# Questions and Answers on a Nanobody Interface with a PTS IIB Subunit

The target is PTS sugar transporter subunit IIB from Bacillota, possibly a single domain of it: MKPTILVCCASSVATSTIVAGKVREILDDQGFDVEVIQSSFAEMNSKIEMRHPCLIMVTGAVSTPEDIPALVATPFLTGIGKEAIIEKMCEIVGQAVAGK

The starting binder is a nanobody, numbered sequentially from its first residue: QVQLVESGGGLVQAGGSLTLSCVASGRLDSTWAVGWFRQAPGKEREFVAAILWSGSPTNYADSVKGRFTISRDDAKNTVYLQMNSLKPEETAVYYCAAFDVLAVVTRGGELDYWGQGTQVTVSS

Backbone model:
């Protein structure tokens, strides 16, 4: 089963594209086969309902559902503080791949 | 919980210098990072520079390396962006943002904080 990660950076589309690229690169390097989708803030809830992501990557003041974990994506933009994000992302995706 | 206010923007001639300030209203611990971003008219917001509150590491966008310097003053709860050799294409609204590098998972709450921005205009 291929898990889905939704990227929503409320500040701009370009930051979402940068974050999505880094997510794909990191997870591919870890051997995970995932789908990464991008969303505007306005489309986020609709895409959550259609795609059932296991993880949401966010920056900005964006409200996310409590039943899906959300990770702060800003470290991927600044290059500082990425270690905790990468560790938690791989943990969440690994659990989703295992069929939890 | 953390409020950020940018200042120091203005009009400057190409080749000139300007220093931006980002003042935090809440205390930033050593695990917090502060970054500068900018958004030019009709363009998307882009990363400029970042620093960990402990003072190191720093990181810069390739387009500004060697010309911009980020620093902090713990006593003033302030992060500075020194901008030298400014180019007209660096005309933008400059924003600071802060986040705790250890507080990475949320249950619908906010984990990063953004200021309202300060305008920098570089005339040719």
């Amino acid at each position: 089963m291929k898990p889905t990660i939704l990227v929503c950076c409320a500040s701009s589309v370009a930051t979402s594209t940068i974050v999505a690229g880094k997510v794909r690169e990191i997870l591919d390097d870890q051997g995970f086969d995932v789908e990464v989708i991008q969303s505007s803030f306005a489309e986020m809830n609709s895409k959550i309902e259609m795609r059932h992501p296991c993880l949401i990557m966010v920056t900005g003041a964006v409200s996310t559902p409590e039943d899906i974990p959300a990770l702060v994506a800003t470290p991927f933009l600044t290059g500082i503080g990425k270690e905790a994000i990468i560790e938690k992302m791989c943990e969440i995706v690994g659990q989703a791949v295992a069929g939890k | 919980q953390v409020q950020l206010v940018e200042s120091g923007g203005g009009l400057v001639q190409a080749g000139g210098s300007l220093t931006l300030s980002c003042v935090a209203s809440g205390r930033l611990d050593s695990t917090w990072a502060v970054g500068w971003f900018r958004q030019a008219p009709g363009k998307e917001r882009e990363f400029v520079a970042a620093i960990l509150w402990s003072g190191s590491p720093t990181n810069y966008a390739d387009s500004v390396k060697g010309r911009f310097t980020i620093s902090r003053d713990d006593a003033k709860n302030t992060v500075y962006l020194q901008m030298n050799s400014l180019k007209p294409e660096e005309t933008a609204v400059y924003y600071c943002a802060a986040f705790d590098v250890l507080a990475v998972v949320t249950r619908g709450g906010e984990l990063d904080y953004w200021g309202q921005g300060t305008q920098v205009t570089v005339s040719s």

Every structure and every verdict below is a prediction model's reading of the interface, not a laboratory measurement.

## Position 99 and the T74–I80 stretch

F99, in the binder's CDR3, packs against T74, P75 and T78 on a target helix. Does F99Y help or hurt?

It helps, by prediction. Y99 still packs on T74 and P75, and now hydrogen-bonds to T78 and to the backbone of I80. The likely reason is the hydroxyl, which adds polar contacts to an aromatic ring that already fits. F99Y is carried into the parent sequence.

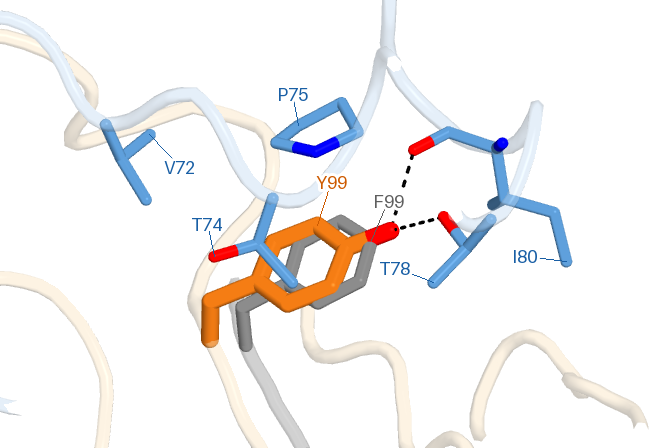
Close-up of F99Y, with the old side chain in gray, the new one in orange and target residues V72, T74, P75, T78 and I80 in blue. The close-ups each come from a single predicted structure, whose polar contacts are dashed; the text follows the consensus of the predictions, so the two can differ.

The next mutant combines L52F, Y99Q and G108Y. In the parent sequence, L52 (CDR2) packs on the target's I80, Y99 makes the contacts just described, and G108 (CDR3) only brushes T64, P65 and E66. Is the triple mutant a weaker or stronger partner for the target?

Much weaker, it appears from the prediction. The model cannot place any of the three new residues with confidence, so there are no contacts to interpret. Losing the ring at 99 may contribute, but the edits can't be separated. The parent sequence stands.

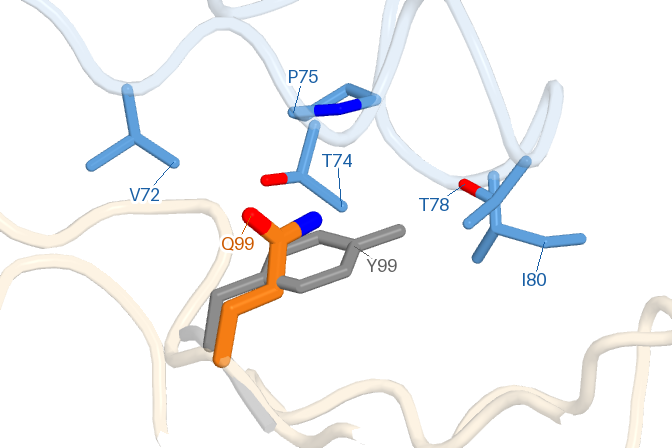
Close-up of Y99Q, with target residues V72, T74, P75, T78 and I80.

## CDR2 and CDR3 around I80, G81 and V72

P57 (CDR2) lightly touches the target's I80, V101 (CDR3) packs on G81, and R107 (CDR3) packs on E66 and P69. Does the combination of P57Y, V101W and R107K render the binder less effective at binding the target?

Yes, far less effective, the model predicts. W101 spreads from G81 onto A84 and I85, while K107 keeps E66 but loses P69. Nearby, the binder's V104 gives up its backbone hydrogen bond with V72 and its packing there. Perhaps the bulky tryptophan displaces V104, though the other edits may share the blame. None is kept.

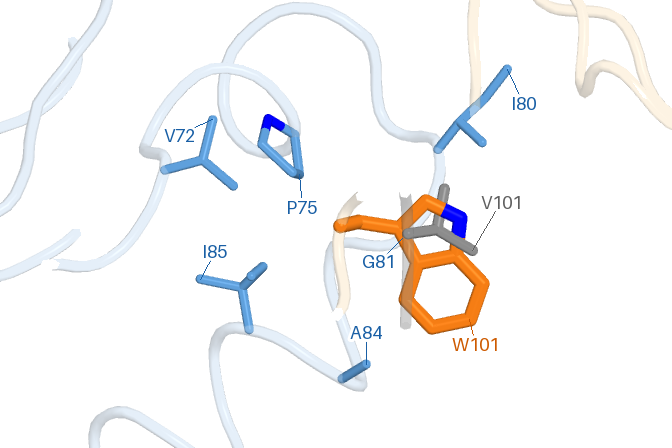
Close-up of V101W, with target residues V72, P75, I80, G81, A84 and I85.

A50 (CDR2) packs on T78 and I80; G108 and G109 (CDR3) make only slight contact, the first with T64, P65 and E66, the second with V62. Do A50M, G108N and G109F together help or hurt?

They hurt, in the model's view. M50 holds the same two residues, N108 stays near T64 alone, and F109 gains both packing and a backbone hydrogen bond with V62. Yet V104 again loses its backbone bond with V72. The larger side chains may shift the binder slightly, but the contacts don't say which one matters. The parent sequence is unchanged.

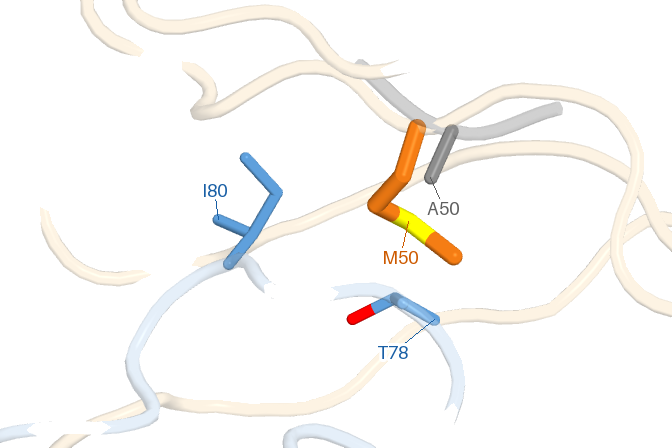
Close-up of A50M, with target residues T78 and I80.

Now Y99L, V104L and G109A are made together. Y99 packs on T74 and P75 and hydrogen-bonds to T78 and the I80 backbone; V104 shares a backbone bond with V72 and packs on V72, A84 and I85; G109 grazes V62. Is this mutant a weaker or stronger partner for the target?

Much weaker, by prediction. L99 keeps T74 and P75 but neither hydrogen bond, as expected of a side chain with no polar group. L104 keeps the backbone bond and packs on P75, A84 and I85, while A109 has no steady contact. How much each edit costs is unresolved, and all three are dropped.

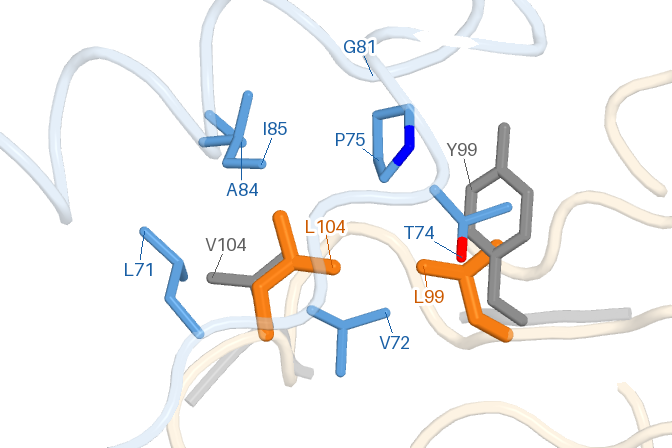
Close-up of V104L and Y99L, with target residues L71, V72, T74, P75, G81, A84 and I85.

In CDR2, I51 lightly touches I80 and L52 packs on it. Does the I51L and L52Y pair render the binder less effective at binding the target?

Yes, less effective, the model expects. Both new residues meet I80 much as the old ones did, so the direct contacts don't explain the loss. The visible change is at a distance: V104 loses its backbone bond and packing with V72. A bulkier tyrosine might nudge the binder out of register, but that is tentative. The parent sequence stays.

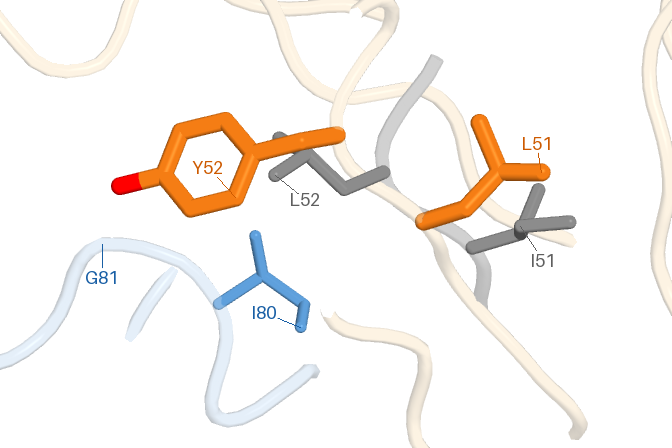
Close-up of L52Y and I51L, with target residues I80 and G81.

## The second half of CDR3, residues 105 to 112

V105 packs on L71, a strand residue of the target, and E110 barely reaches A61 in a loop. Do V105S and E110L help or hurt?

They help, according to the prediction. S105 touches L71 and K88, and L110 now packs on A61, V62 and S63. A likely reason is that a greasy leucine suits this largely nonpolar patch better than a charged glutamate, though the two edits aren't tested apart. Both join the parent sequence.

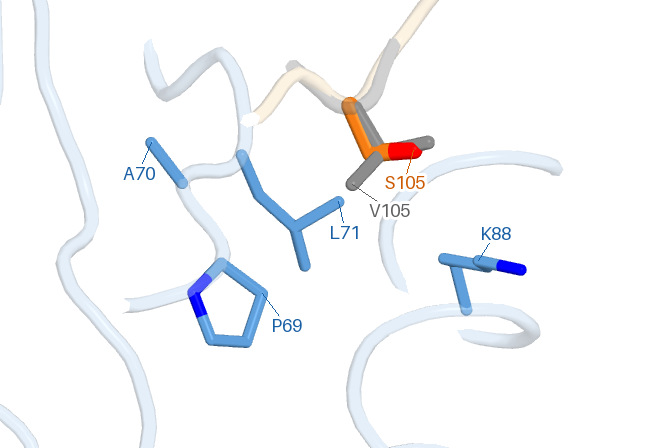
Close-up of V105S, with target residues P69, A70, L71 and K88.

Next come L110A and L111T. L110 packs on A61, V62 and S63; its neighbor L111 packs on A70, L71 and V72. Is the double mutant a weaker or stronger partner for the target?

Weaker, it appears from the model. A110 packs on V58 and forms a backbone bond with V62, but T111 only skims V72. The likely loss is hydrophobic coverage, since alanine is smaller than leucine and threonine more polar. Both leucines remain.

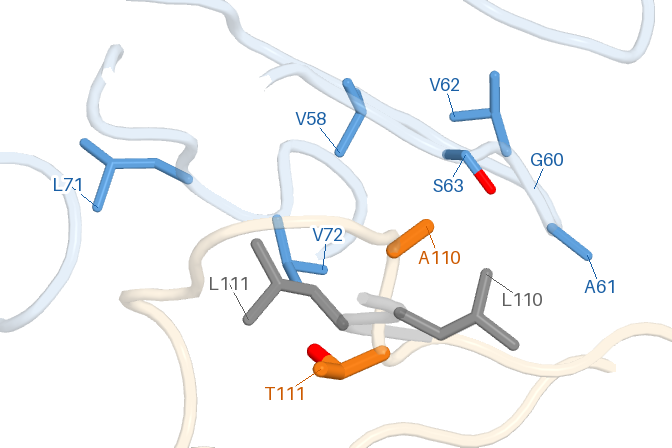
Close-up of L110A and L111T, with target residues V58, G60, A61, V62, S63, L71 and V72.

L111 is changed again, this time with its neighbor: L111F and D112N. D112 hydrogen-bonds to T59, T74 and the backbone of G60 and A61, and packs on T59 and V72. Does this pair render the binder less effective at binding the target?

Yes, far less effective, by prediction. F111 merely grazes V72. N112 keeps its bond to T74 and gains one to the T59 backbone, but loses those to the G60 and A61 backbone. Asparagine is close to aspartate in size but lacks its negative charge, which may matter here; the phenylalanine could matter as much. Neither edit is kept.

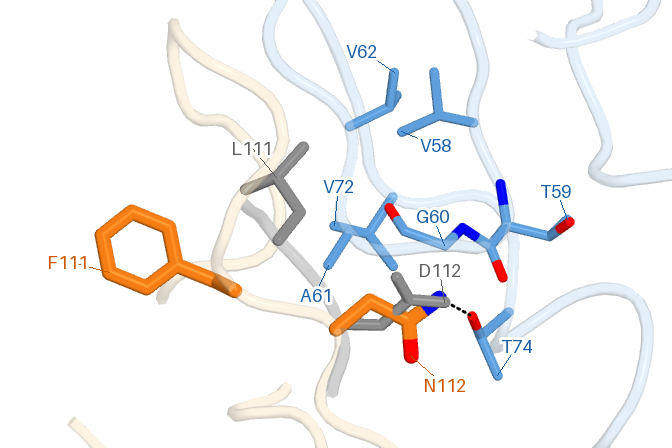
Close-up of D112N and L111F, with target residues V58, T59, G60, A61, V62, V72 and T74.

R107 packs on E66 and P69 and hydrogen-bonds to the D67 backbone, while G109 lies lightly against V62, S63 and T64. Do R107Y and G109N help or hurt?

They hurt, the model predicts. Y107 packs broadly on E66, D67, I68 and P69 but lacks the bond to D67, and N109 has no steady contact. L110, L111 and W114 each lose a contact too. Tyrosine also lacks arginine's positive charge, which suits a site beside E66, but the cause can't be pinned to one edit. The parent sequence holds.

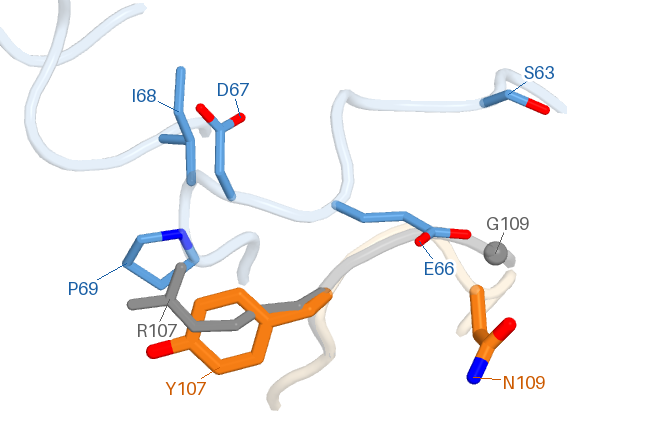
Close-up of R107Y and G109N, with target residues S63, E66, D67, I68 and P69.

## From CDR1 across to CDR3

A33 (CDR1) brushes I80, V101 packs on G81, and V104 shares its backbone bond with V72 while packing on V72, A84 and I85. Is the A33W, V101Y and V104W mutant a weaker or stronger partner for the target?

Much weaker, by prediction. W33 packs on I80 and Y101 on G81 and A84, but W104 moves to L71 and K88, leaving V72 altogether. Tryptophan is probably too large for the place valine occupies, although three enlargements at once blur the picture. All are discarded.

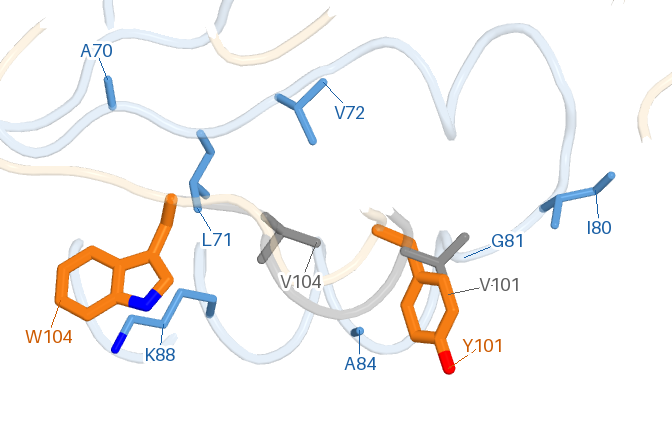
Close-up of V104W and V101Y, with target residues A70, L71, V72, I80, G81, A84 and K88.

The next mutant carries W53L, V101T and T106G. W53 (CDR2) has no steady target contact, V101 packs on G81, and T106 (CDR3) shares a backbone hydrogen bond with A70. Does this combination render the binder less effective at binding the target?

No, more effective, the model predicts. L53 still touches nothing steadily, T101 sits only lightly near G81 and A84, and G106 keeps the bond with A70. Nearby, G108 gains a backbone bond with T64 and R107 packs on I68. Glycine's flexibility may let the loop settle, but no edit can claim the gain alone. All three enter the parent sequence.

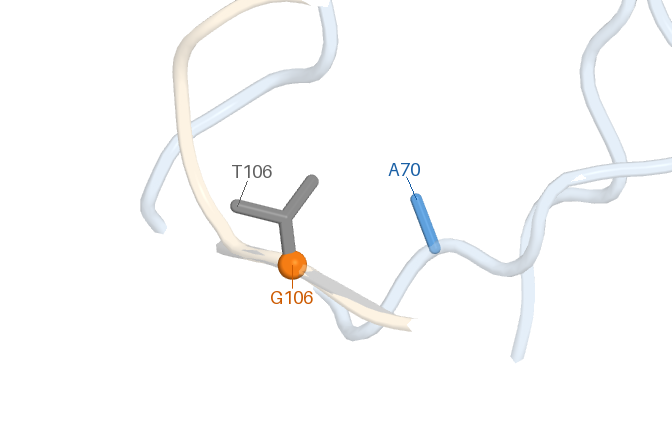
Close-up of T106G, with target residue A70.

A50 packs on T78 and I80, V104 on V72, A84 and I85 with its backbone bond to V72, and D112 makes its hydrogen bonds to T59, T74 and the G60 and A61 backbone. Do A50D, V104R and D112L together help or hurt?

They hurt badly, by prediction. The model finds no reliable placement for any of the three. Putting charges where small nonpolar side chains pack, and removing one where hydrogen bonds form, plausibly works against the interface, though the shares are unknown. The parent sequence is retained.

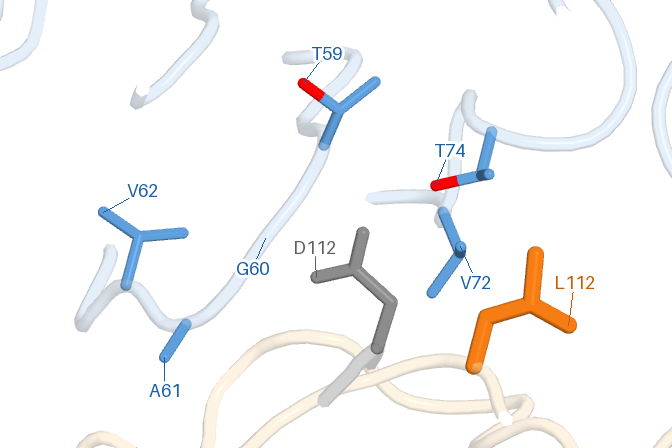
Close-up of D112L, with target residues T59, G60, A61, V62, V72 and T74.

## D112 beside T59, G60 and A61

Here D112T stands alone. D112 hydrogen-bonds to T59, T74 and the G60 and A61 backbone, and packs on T59 and V72. Is the D112T mutant a weaker or stronger partner for the target?

Much weaker, it appears from the model. T112 still bonds to T74, and its backbone pairs with G60 and A61, but the bond to T59 and the packing on T59 and V72 are gone. Threonine can hydrogen-bond but carries no charge, which is a likely part of the loss. With no companion edit, the predicted drop belongs to this change. D112 stays.

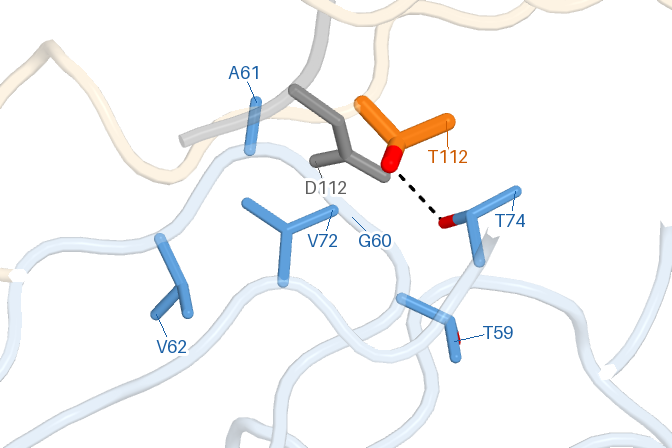
Close-up of D112T, with target residues T59, G60, A61, V62, V72 and T74.

## Along CDR3 from position 99 to 112

Y99 packs on T74 and P75 with bonds to T78 and the I80 backbone; R107 packs on E66, I68 and P69. Does pairing Y99L with R107W render the binder less effective at binding the target?

Yes, far less effective, by prediction. L99 packs on V72, T74 and P75 but again has no hydrogen bonds. W107 covers E66, D67, I68 and P69, so the drop isn't for want of contact there. The missing polar contacts at 99 are a plausible cause, not an isolated one. Both edits are set aside.

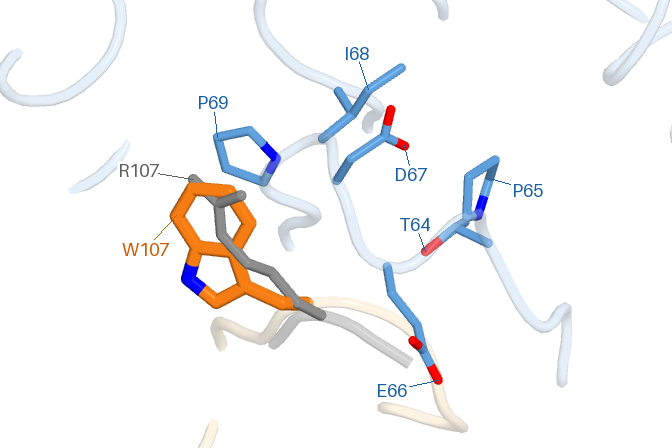
Close-up of R107W, with target residues T64, P65, E66, D67, I68 and P69.

L52 packs on I80, and Y99 makes the same contacts as before. Do L52V and Y99F help or hurt?

They hurt, the model suggests. V52 only skims I80; F99 packs on T74, P75 and T78 but loses both hydrogen bonds. This agrees with the earlier gain from F99Y, although the shorter side chain at 52 may also count. Neither edit is adopted.

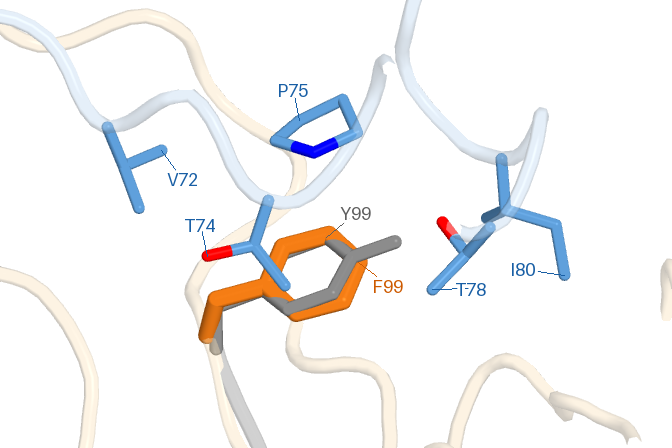
Close-up of Y99F, with target residues V72, T74, P75, T78 and I80.

Y99W, G106T and G109N come together. Besides Y99's contacts, the parent sequence has backbone hydrogen bonds from G106 to A70 and from G109 to T64. Is this mutant a weaker or stronger partner for the target?

Weaker, by prediction. W99 packs on T74, P75 and T78 and keeps its bond to the I80 backbone, but not the one to T78. T106 and N109 lose their steady contacts. Replacing two glycines with bulkier residues may disturb the loop, but tryptophan's part is unclear. The parent sequence remains.

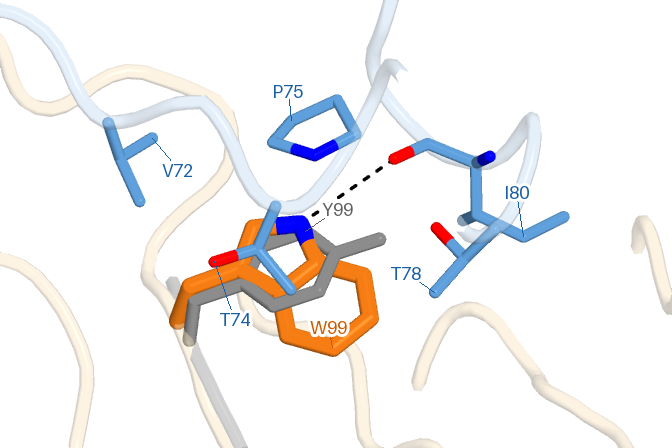
Close-up of Y99W, with target residues V72, T74, P75, T78 and I80.

L111 packs on V58, T64, A70, L71 and V72, next to D112 and its hydrogen bonds to T59, T74, G60 and A61. Does L111F with D112I render the binder less effective at binding the target?

Yes, far less effective, the model predicts. F111 has no steady contact, and I112 packs on T59, G60, V72 and T74 without any of the hydrogen bonds. Isoleucine's side chain cannot form them, a likely reason, with the loss at 111 probably adding to it. Both old residues stay.

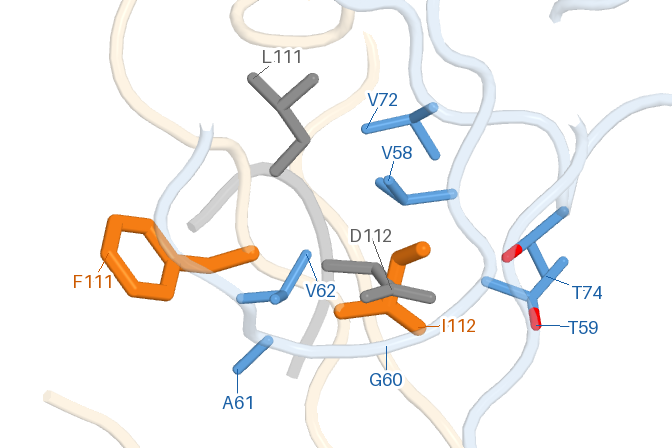
Close-up of D112I and L111F, with target residues V58, T59, G60, A61, V62, V72 and T74.

G106 holds its backbone bond with A70, and D112 its network around T59 to A61 and T74. Do G106L and D112Y help or hurt?

They hurt severely, in the prediction. L106 keeps the backbone bond and adds packing on V58 and A70, whereas Y112 packs on T59, G60 and V72 with no hydrogen bond. The loss of aspartate's charge and polar contacts is the likelier reason, though leucine at 106 isn't cleared. The parent sequence is kept.

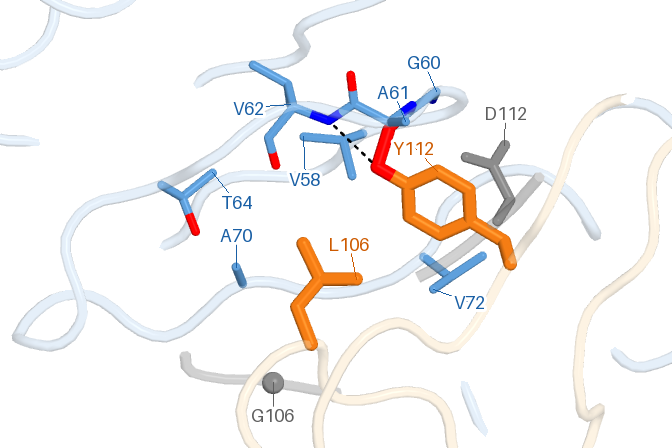
Close-up of D112Y and G106L, with target residues V58, G60, A61, V62, T64, A70 and V72.

## The complete design

Which sequence is the overall best? It is the parent sequence carrying F99Y, V105S, E110L, W53L, V101T and T106G, predicted to be a far better binder than the starting one: QVQLVESGGGLVQAGGSLTLSCVASGRLDSTWAVGWFRQAPGKEREFVAAILLSGSPTNYADSVKGRFTISRDDAKNTVYLQMNSLKPEETAVYYCAAYDTLAVSGRGGLLDYWGQGTQVTVSS

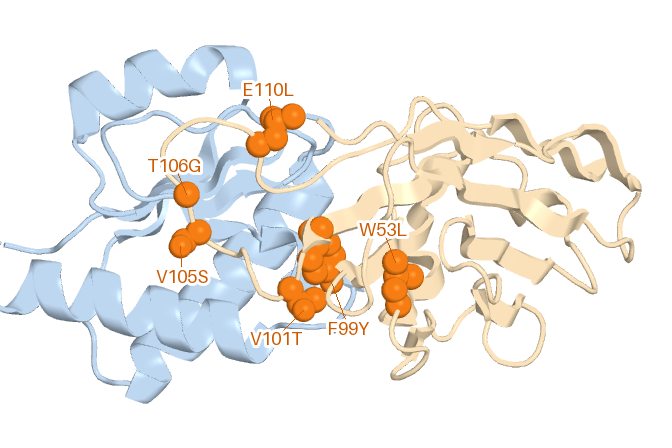
The whole final complex, with the target in pale blue, the binder in pale orange and the side chains that differ from the start as orange spheres.

## What this target wants from a binder

Which positions carry the interface? Mainly CDR3, with support from CDR2. The clearest predicted preference is aspartate at 112, facing T59, G60, A61 and T74. Threonine alone costs a great deal there, and asparagine, leucine, isoleucine and tyrosine all sit in mutants that fare far worse.

At 99, the predictions favor an aromatic ring with a hydroxyl, against T74, P75, T78 and I80. Tyrosine beats phenylalanine in a direct comparison; glutamine, leucine and tryptophan appear only in losing combinations.

Where does the binder need nonpolar side chains? At 110 and 111, leucines suit the surface from V58 to S63 and from A70 to V72. At 104, valine fits beside V72, A84 and I85; leucine, tryptophan and arginine there all come with large predicted losses, never tested alone. Small alanine at 50 and leucine at 52 serve T78 and I80, and their replacements fare no better in combination.

What about the rest of the loop? Arginine at 107 suits the area around E66, while lysine, tyrosine and tryptophan appear only in losing mutants. Glycines at 106, 108 and 109 are compatible with close backbone pairing to A70, T64 and P65. Serine at 105, and leucine at 53 with threonine at 101, arrive in winning groups, so their own worth is uncertain.

What should be avoided? The predictions advise against trading D112's charge for another side chain, removing the hydroxyl at 99, and crowding V104. They also warn that added contact is no guarantee: several mutants gain packing and still fare worse.